Interviewer: Our target is a DUF1905 domain-containing protein from Desulfobacteria, and the binder is a 123-residue nanobody.

Target sequence: MKLLEWEVSEDSYQEQINIPKEIRALAGEEGISTEVKQSAAVEILNLTTGESYTGRLAITGTHQLYLPVEIQKMLEGAGRIRIRLI

Starting nanobody: EVQLVESGGGLVQPGGSLRLSCAASGFTFSDYHMSWVRQAPGKGLEWIGTIFTDGDPGYNPSLKSLVTISRDNSKNTLYLQMNSLRAEDTATYYCAAIESSHIFVRPGNYDYWGQGTTVTVSS

Predicted starting complex, target first:
Amino acid sequence: MKLLEWEVSEDSYQEQINIPKEIRALAGEEGISTEVKQSAAVEILNLTTGESYTGRLAITGTHQLYLPVEIQKMLEGAGRIRIRLI
Amino acid sequence: EVQLVESGGGLVQPGGSLRLSCAASGFTFSDYHMSWVRQAPGKGLEWIGTIFTDGDPGYNPSLKSLVTISRDNSKNTLYLQMNSLRAEDTATYYCAAIESSHIFVRPGNYDYWGQGTTVTVSS
Repeated sequence: MKLLEWEVSEDSYQEQINIPKEIRALAGEEGISTEVKQSAAVEILNLTTGESYTGRLAITGTHQLYLPVEIQKMLEGAGRIRIRLI
Repeated sequence: EVQLVESGGGLVQPGGSLRLSCAASGFTFSDYHMSWVRQAPGKGLEWIGTIFTDGDPGYNPSLKSLVTISRDNSKNTLYLQMNSLRAEDTATYYCAAIESSHIFVRPGNYDYWGQGTTVTVSS
């Protein structure tokens, strides 16, 4: 079973997070779309606090997840987060 | 009535191992994400890890090499295995539960908390 997840390490999280090329390829193999102008079901975990989000996020730009401000606030001070496509 | 009851705490020597349990009752255990959180004396709460309803664990990276979280839905029990314990691991250890229907999991949003079990790491 393949896990469609990756970690990101940033000083602060802005409006968008890139979906890595290898994750997009694996998602395609599992029938999960990562096309721009569509959405993806995700789980985002703040690895410092254990706070998490589960829901659908828009895919914008060059295959980036759009982060609404409430999620950006959840990630304040995080440093490291885990993102999983579900 | 909902209960979460932690057990397995006590005195352990540095380098030792300990397994904590959290027995749950009064709710559908398999519908809940389960977390371990600890509080060292005079310190704030520190998230250890969460095991989601699908059995996927996420860990605080500062503790990931020292701990393993598991759950047994048939026994309504959450477990925390701790290895290579150090004096700084002395704390009260809490389990907490949040129904998986919540979109956000936050420390203030756990539906239920246990009373804690105390682990003391000392010679």

Where do they meet?

Designer: Mainly along the target's strands, including E43, L45, G50 to T54, R82 and R84, with an adjoining loop and a helical patch at E70, I71 and M74. The nanobody brings CDR2, CDR3 and some framework. All structures and binding outcomes here are computed predictions, not measurements. Numbering runs sequentially along each chain and follows no antibody scheme.

Interviewer: With the start as the current lead, does F104K cost us any binding?

Designer: Yes, predicted binding drops. In CDR3, F104 rests against the target's Y53, E70, I71 and M74, while the mutant cannot be placed reliably. Lysine could in principle pair with E70, but probably suits this largely hydrophobic patch poorly.

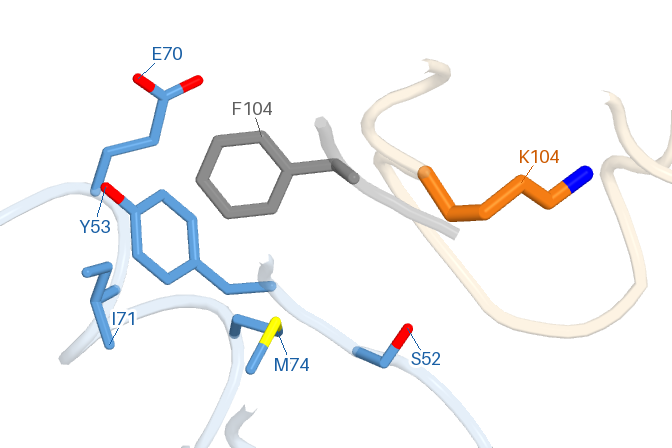
F104K laid onto the earlier design's pose, with the old side chain gray, the new one orange, and target residues including Y53, E70, I71 and M74 blue. In every panel, a dashed line is a polar contact in that particular model; some don't hold up in repeat predictions, and the text doesn't count them.

Interviewer: Would F52L be preferred over the current lead?

Designer: No, the lead is predicted to bind far better. Its F52, in CDR2, lies against target E43 and L45. The leucine mutant has no dependable pose, which suggests that hydrophobicity alone cannot replace the broad, flat ring.

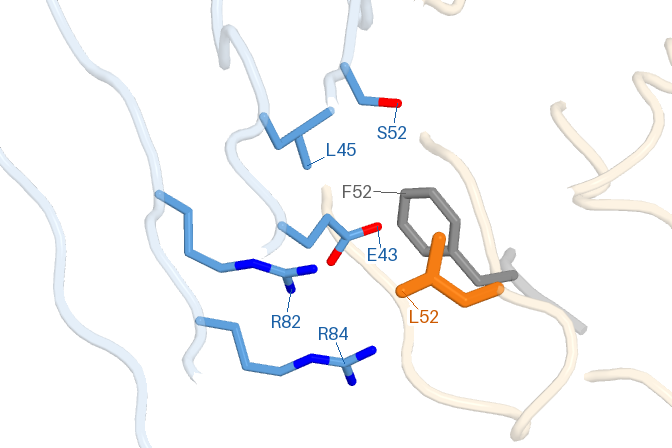
F52L beside target E43, L45 and S52.

Interviewer: Is I103N a help, a hindrance or neither?

Designer: Neither, by prediction, so isoleucine stays. Both versions of this CDR3 residue touch target Y53 and make a backbone-to-backbone hydrogen bond with T54. Asparagine adds another hydrogen bond to the T54 backbone, perhaps only repaying the cost of shedding water.

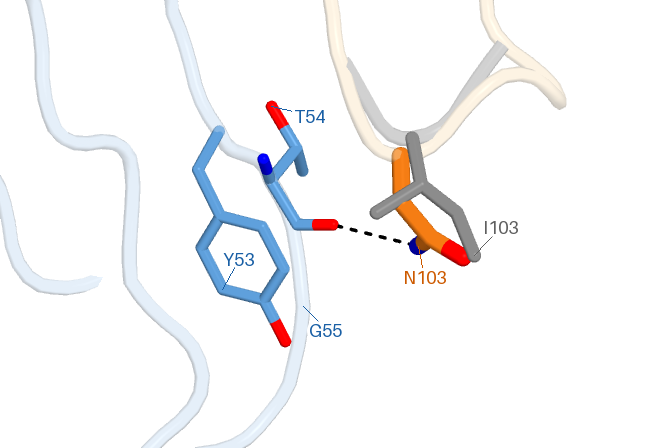
I103N with target Y53, T54 and G55.

Interviewer: What's the verdict on G58K?

Designer: Unfavorable: much weaker predicted binding. G58 in CDR2 only grazes target L45 and R82, and the mutant's placement is uncertain. A long, positive side chain may lack room there, or disturb a backbone shape that glycine allows.

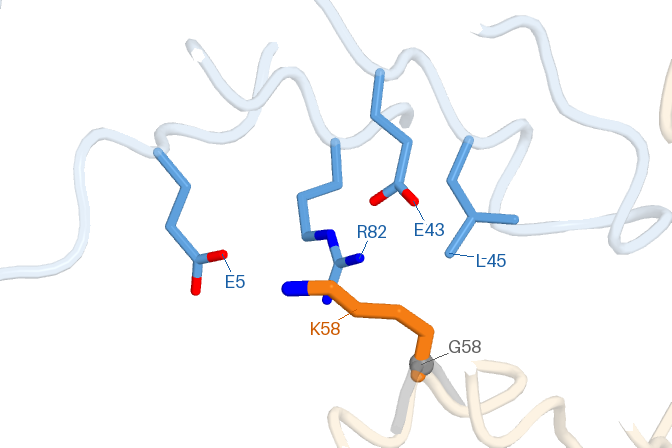
G58K overlaid on the earlier pose, near target E43, L45 and R82.

Interviewer: How does binding shift, if at all, with P107H?

Designer: Predicted binding hardly moves. Proline in CDR3 leans on target E51. Histidine keeps that contact, hydrogen bonds to the backbone of target T49, and bonds to E51 through its own backbone. The extra bonds bring no clear advantage, so proline remains.

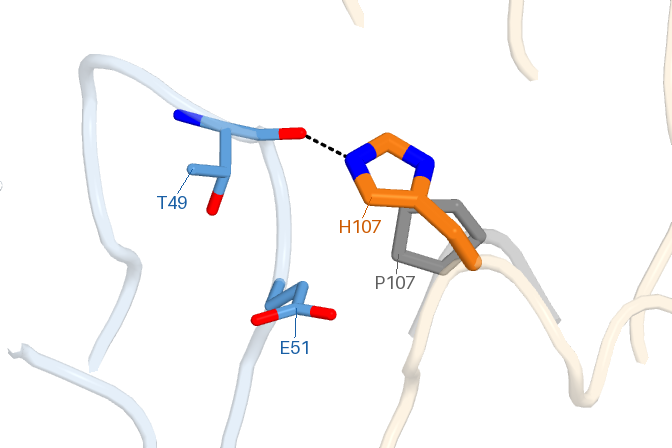
P107H beside target T49 and E51.

Interviewer: Would ordering F104H give me a better binder?

Designer: No, expect a far worse one. Phenylalanine's fit against target Y53 and the helix gives way to no convincing bound arrangement. Histidine is aromatic too, but smaller and more polar, so a ring alone seems insufficient.

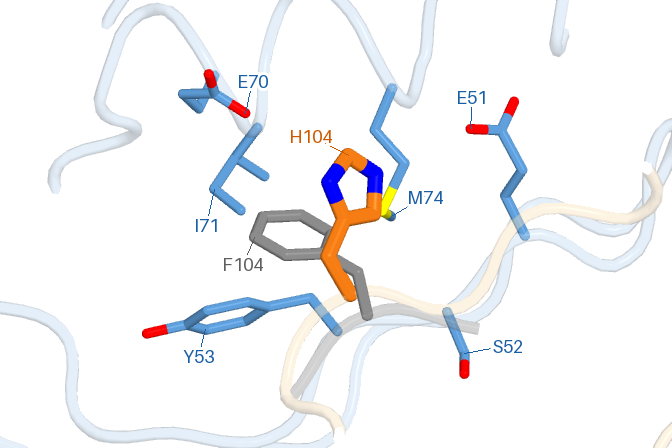
F104H among target Y53, E70, I71 and M74.

Interviewer: Does V105Y cost us anything?

Designer: Yes, a great deal of predicted binding. V105 in CDR3 pairs its backbone with that of target S52, while the mutant yields no trustworthy pose. Valine favors an extended strand, and bulky tyrosine may crowd that pairing.

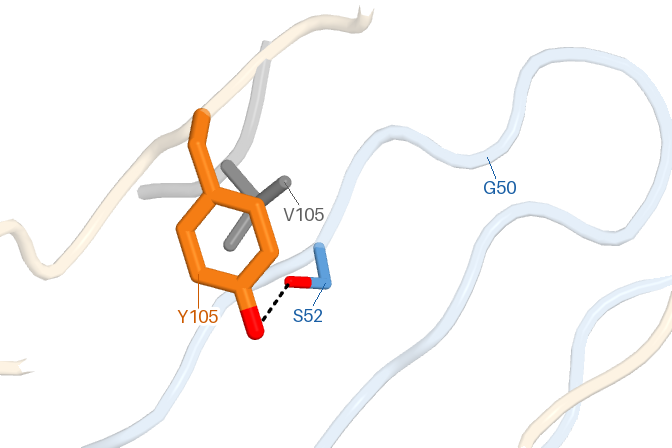
V105Y near target G50 and S52.

Interviewer: Would you pick F52T over the current lead?

Designer: No, the predictions strongly favor the lead. Phenylalanine covers target E43 and L45, whereas the mutant's contacts cannot be assigned with confidence. Threonine is probably too short to span that surface.

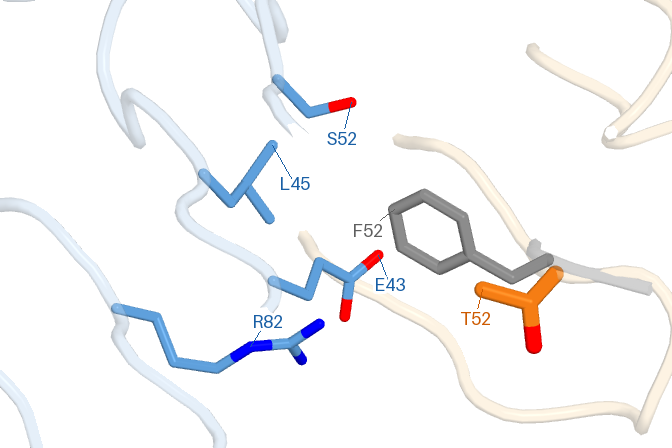
F52T with target E43, L45, S52 and R82.

Interviewer: Your verdict on G58R: help, hindrance or neither?

Designer: A large predicted hindrance. Glycine's light touch on target L45 and R82 again gives way to an uncertain pose. As with lysine, I suspect crowding, possibly worsened by a positive charge near R82.

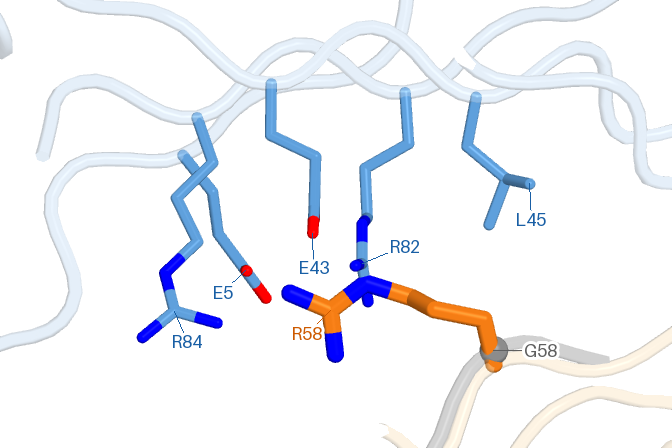
G58R overlaid on the earlier pose, near target L45, R82 and R84.

Interviewer: And the verdict on F52Q?

Designer: Unfavorable, with far weaker modelled binding. Glutamine could offer target E43 a hydrogen bond, but no reliable pose emerges. A flexible polar chain seems a poor substitute for a ring lying across E43 and L45.

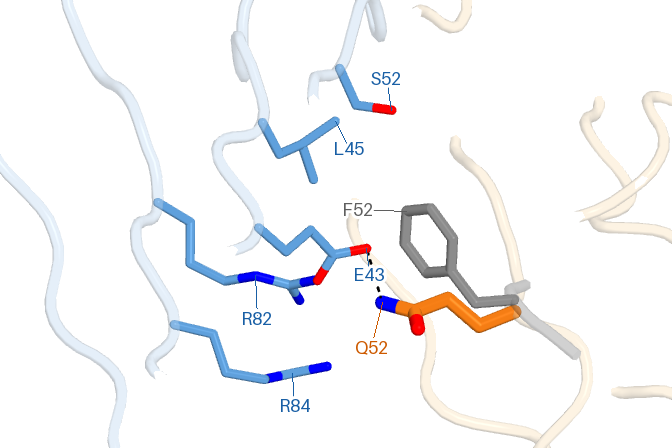
F52Q near target E43, L45 and S52.

Interviewer: Does binding shift with D56Y?

Designer: It shifts upward in the prediction, and this mutant becomes the current lead. D56 in CDR2 forms salt bridges with target R82 and R84, but also sits near the negative E5 and E43. Tyrosine gives up those bridges, lies against target L3, E5, R82 and R84, and hydrogen bonds to E5. The binder's F52 also gains contact with target S52. Relieved repulsion and broader packing plausibly outweigh the lost charge pairs.

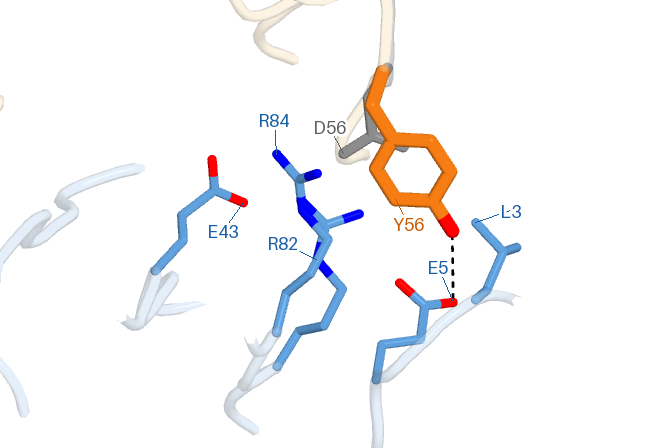
D56Y among target L3, E5, E43, R82 and R84.

Interviewer: Would adding F52S give me a better binder than I have now?

Designer: No, a worse one, as computed. Phenylalanine now contacts target E43, L45 and S52, while the serine replacing it merely brushes R84. Losing that packing is the likely cause.

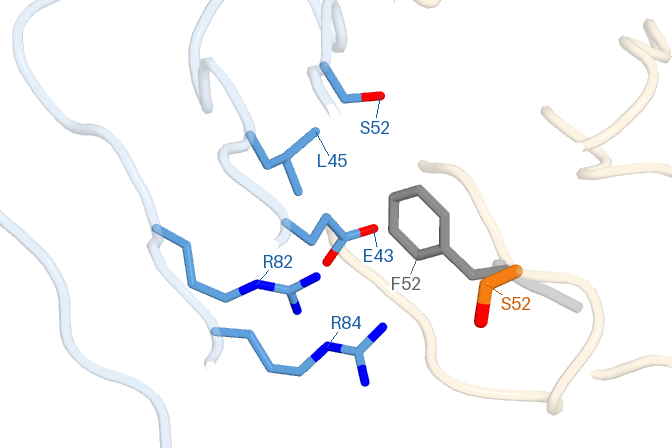
Binder edit F52S beside target E43, L45, S52 and R84.

Interviewer: Do we lose any binding with I103Q?

Designer: No, predicted binding improves, and the edit joins D56Y in the current lead. With Y56 present, I103 keeps its backbone bond to target T54 but no longer rests on Y53. Glutamine makes both contacts. Its longer reach may help, though the asparagine mutant has a different background, so the two aren't directly comparable.

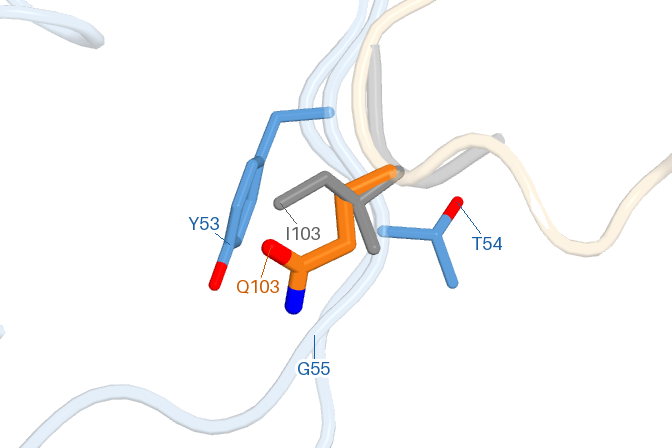
I103Q beside target Y53, T54 and G55.

Interviewer: Would G58D be preferred for engaging the target?

Designer: No, the current lead binds far better in the model. Where glycine skims target L45 and R82, aspartate presses on both and forms a salt bridge with R82, and the binder's R106 gains packing against target E51. But aspartate also sits near the target's negative E43, and other CDR2 contacts disappear: F52 with target S52, Y56 with R82, and the P57 backbone hydrogen bond to R82. Since both charges fare badly here, the trouble is probably room or backbone shape.

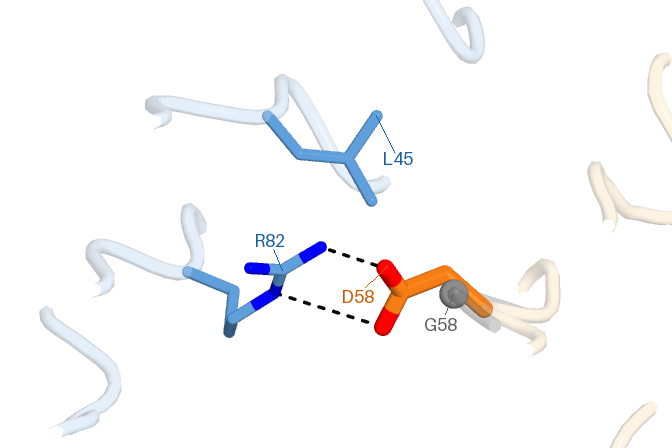
G58D with target L45 and R82.

Interviewer: Does H33I help, hinder or do neither?

Designer: It helps predicted binding, and the current lead becomes H33I/D56Y/I103Q. Neither residue at this CDR1 position touches the target consistently, so the contacts don't explain the gain. An effect on the neighboring loops is only a guess.

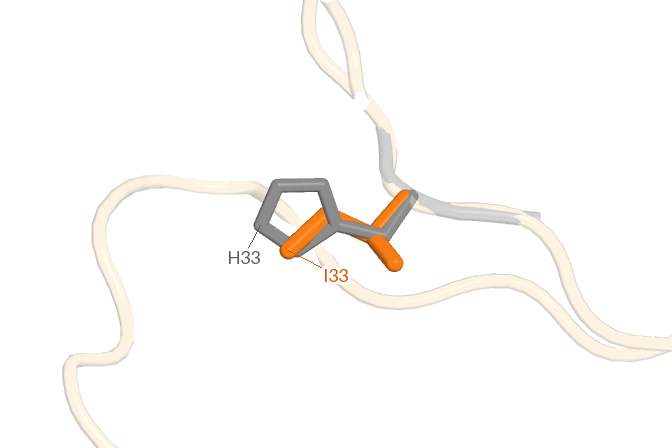
H33I, with no target residue close enough to be drawn.

Interviewer: What's the binding verdict on R106L?

Designer: Indifferent: no real predicted change, so arginine stays. In the current lead, this CDR3 residue forms a salt bridge with target E70. Leucine rests against E51 instead, apparently an even trade.

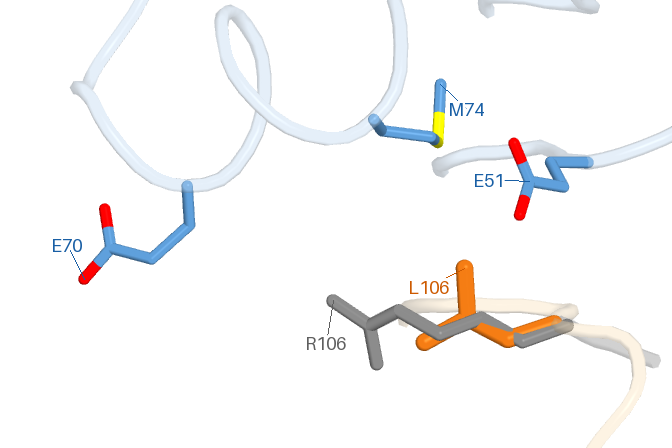
R106L near target E51, E70 and M74.

Interviewer: Which way, if any, does R106S move binding?

Designer: Computed binding stays about level, and the lead is unchanged. Serine also swaps the bridge to target E70 for contact with E51, suggesting that a long side chain isn't needed.

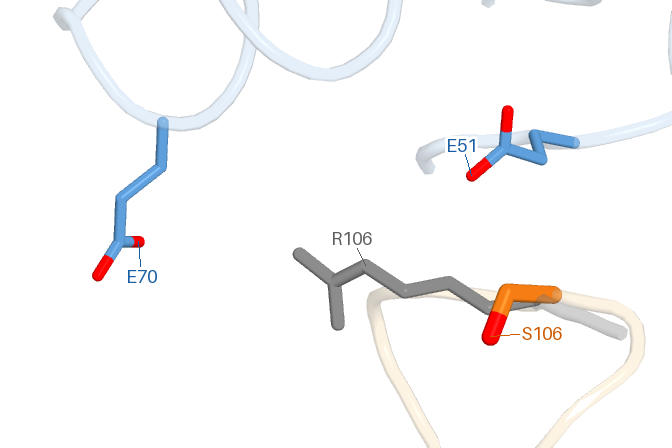
R106S with target E51 and E70.

Interviewer: Would ordering R106K get me a better binder?

Designer: No, an equivalent one is predicted, so we keep arginine. Lysine preserves the charge, yet it too touches target E51 in place of bridging to E70. That bridge looks dispensable.

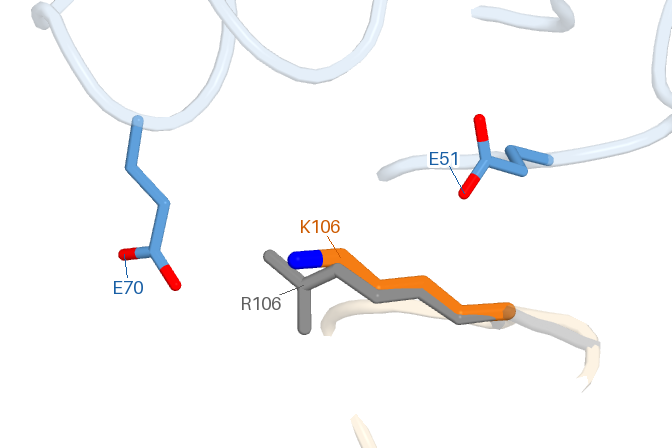
R106K beside target E51 and E70.

Interviewer: Is there any cost to F104V?

Designer: Yes, modelled binding weakens. Phenylalanine reaches target Y53, E70, I71 and M74, whereas valine scarcely meets S52 and Y53. The binder's R106 picks up contact with target E51, without making up the loss. Valine is hydrophobic but seems too short to reach the helix.

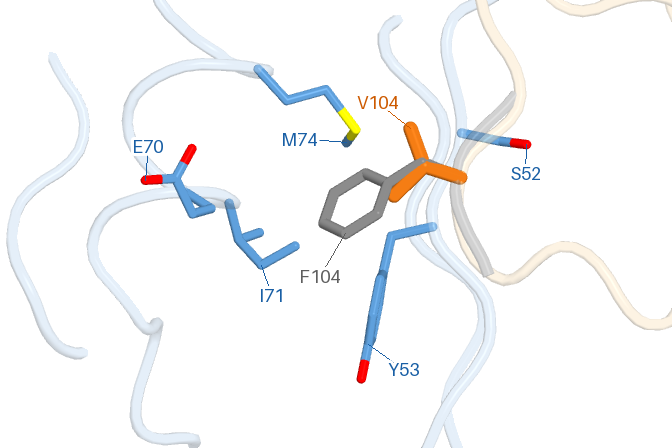
F104V among target S52, Y53, E70, I71 and M74.

Interviewer: Which design ranks highest overall?

Designer: H33I/D56Y/I103Q, which has a confidently modelled interface and is predicted to bind far better than the start.

Its sequence: EVQLVESGGGLVQPGGSLRLSCAASGFTFSDYIMSWVRQAPGKGLEWIGTIFTDGYPGYNPSLKSLVTISRDNSKNTLYLQMNSLRAEDTATYYCAAIESSHQFVRPGNYDYWGQGTTVTVSS

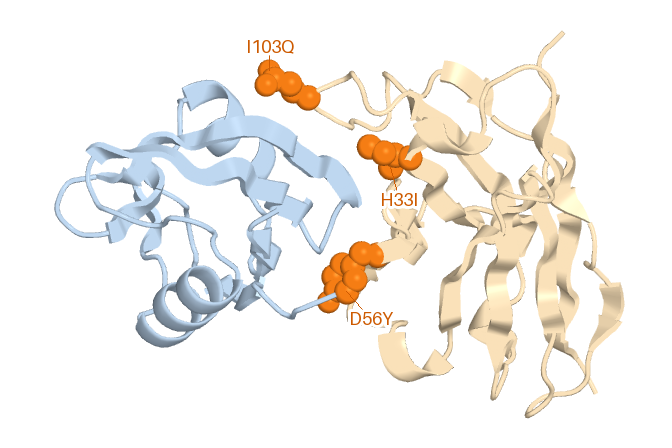
The whole final complex, with the target pale blue, the binder pale orange and the side chains that differ from the start as orange spheres.

Interviewer: So what does this target want from a binder?

Designer: The predictions favor three aromatic side chains on the binder: F104 against target Y53 and the helix, F52 against target E43 and S52, and Y56, in preference to aspartate, across the mixed charges of E5, R82 and R84. They also favor glutamine at 103 and valine at 105, whose backbones pair with target T54 and S52, and isoleucine at 33 for reasons the contacts don't reveal. The binder's D54 bridges to target R84, P57 bonds to R82, and framework W47 and P61 cover the area around L47, though no edit tests these.

Binder positions 106 and 107 tolerate the replacements tried. The predictions argue against smaller or more polar residues at 52 and 104, a bulky ring at 105, and a charged side chain in place of G58, even one that makes a new salt bridge.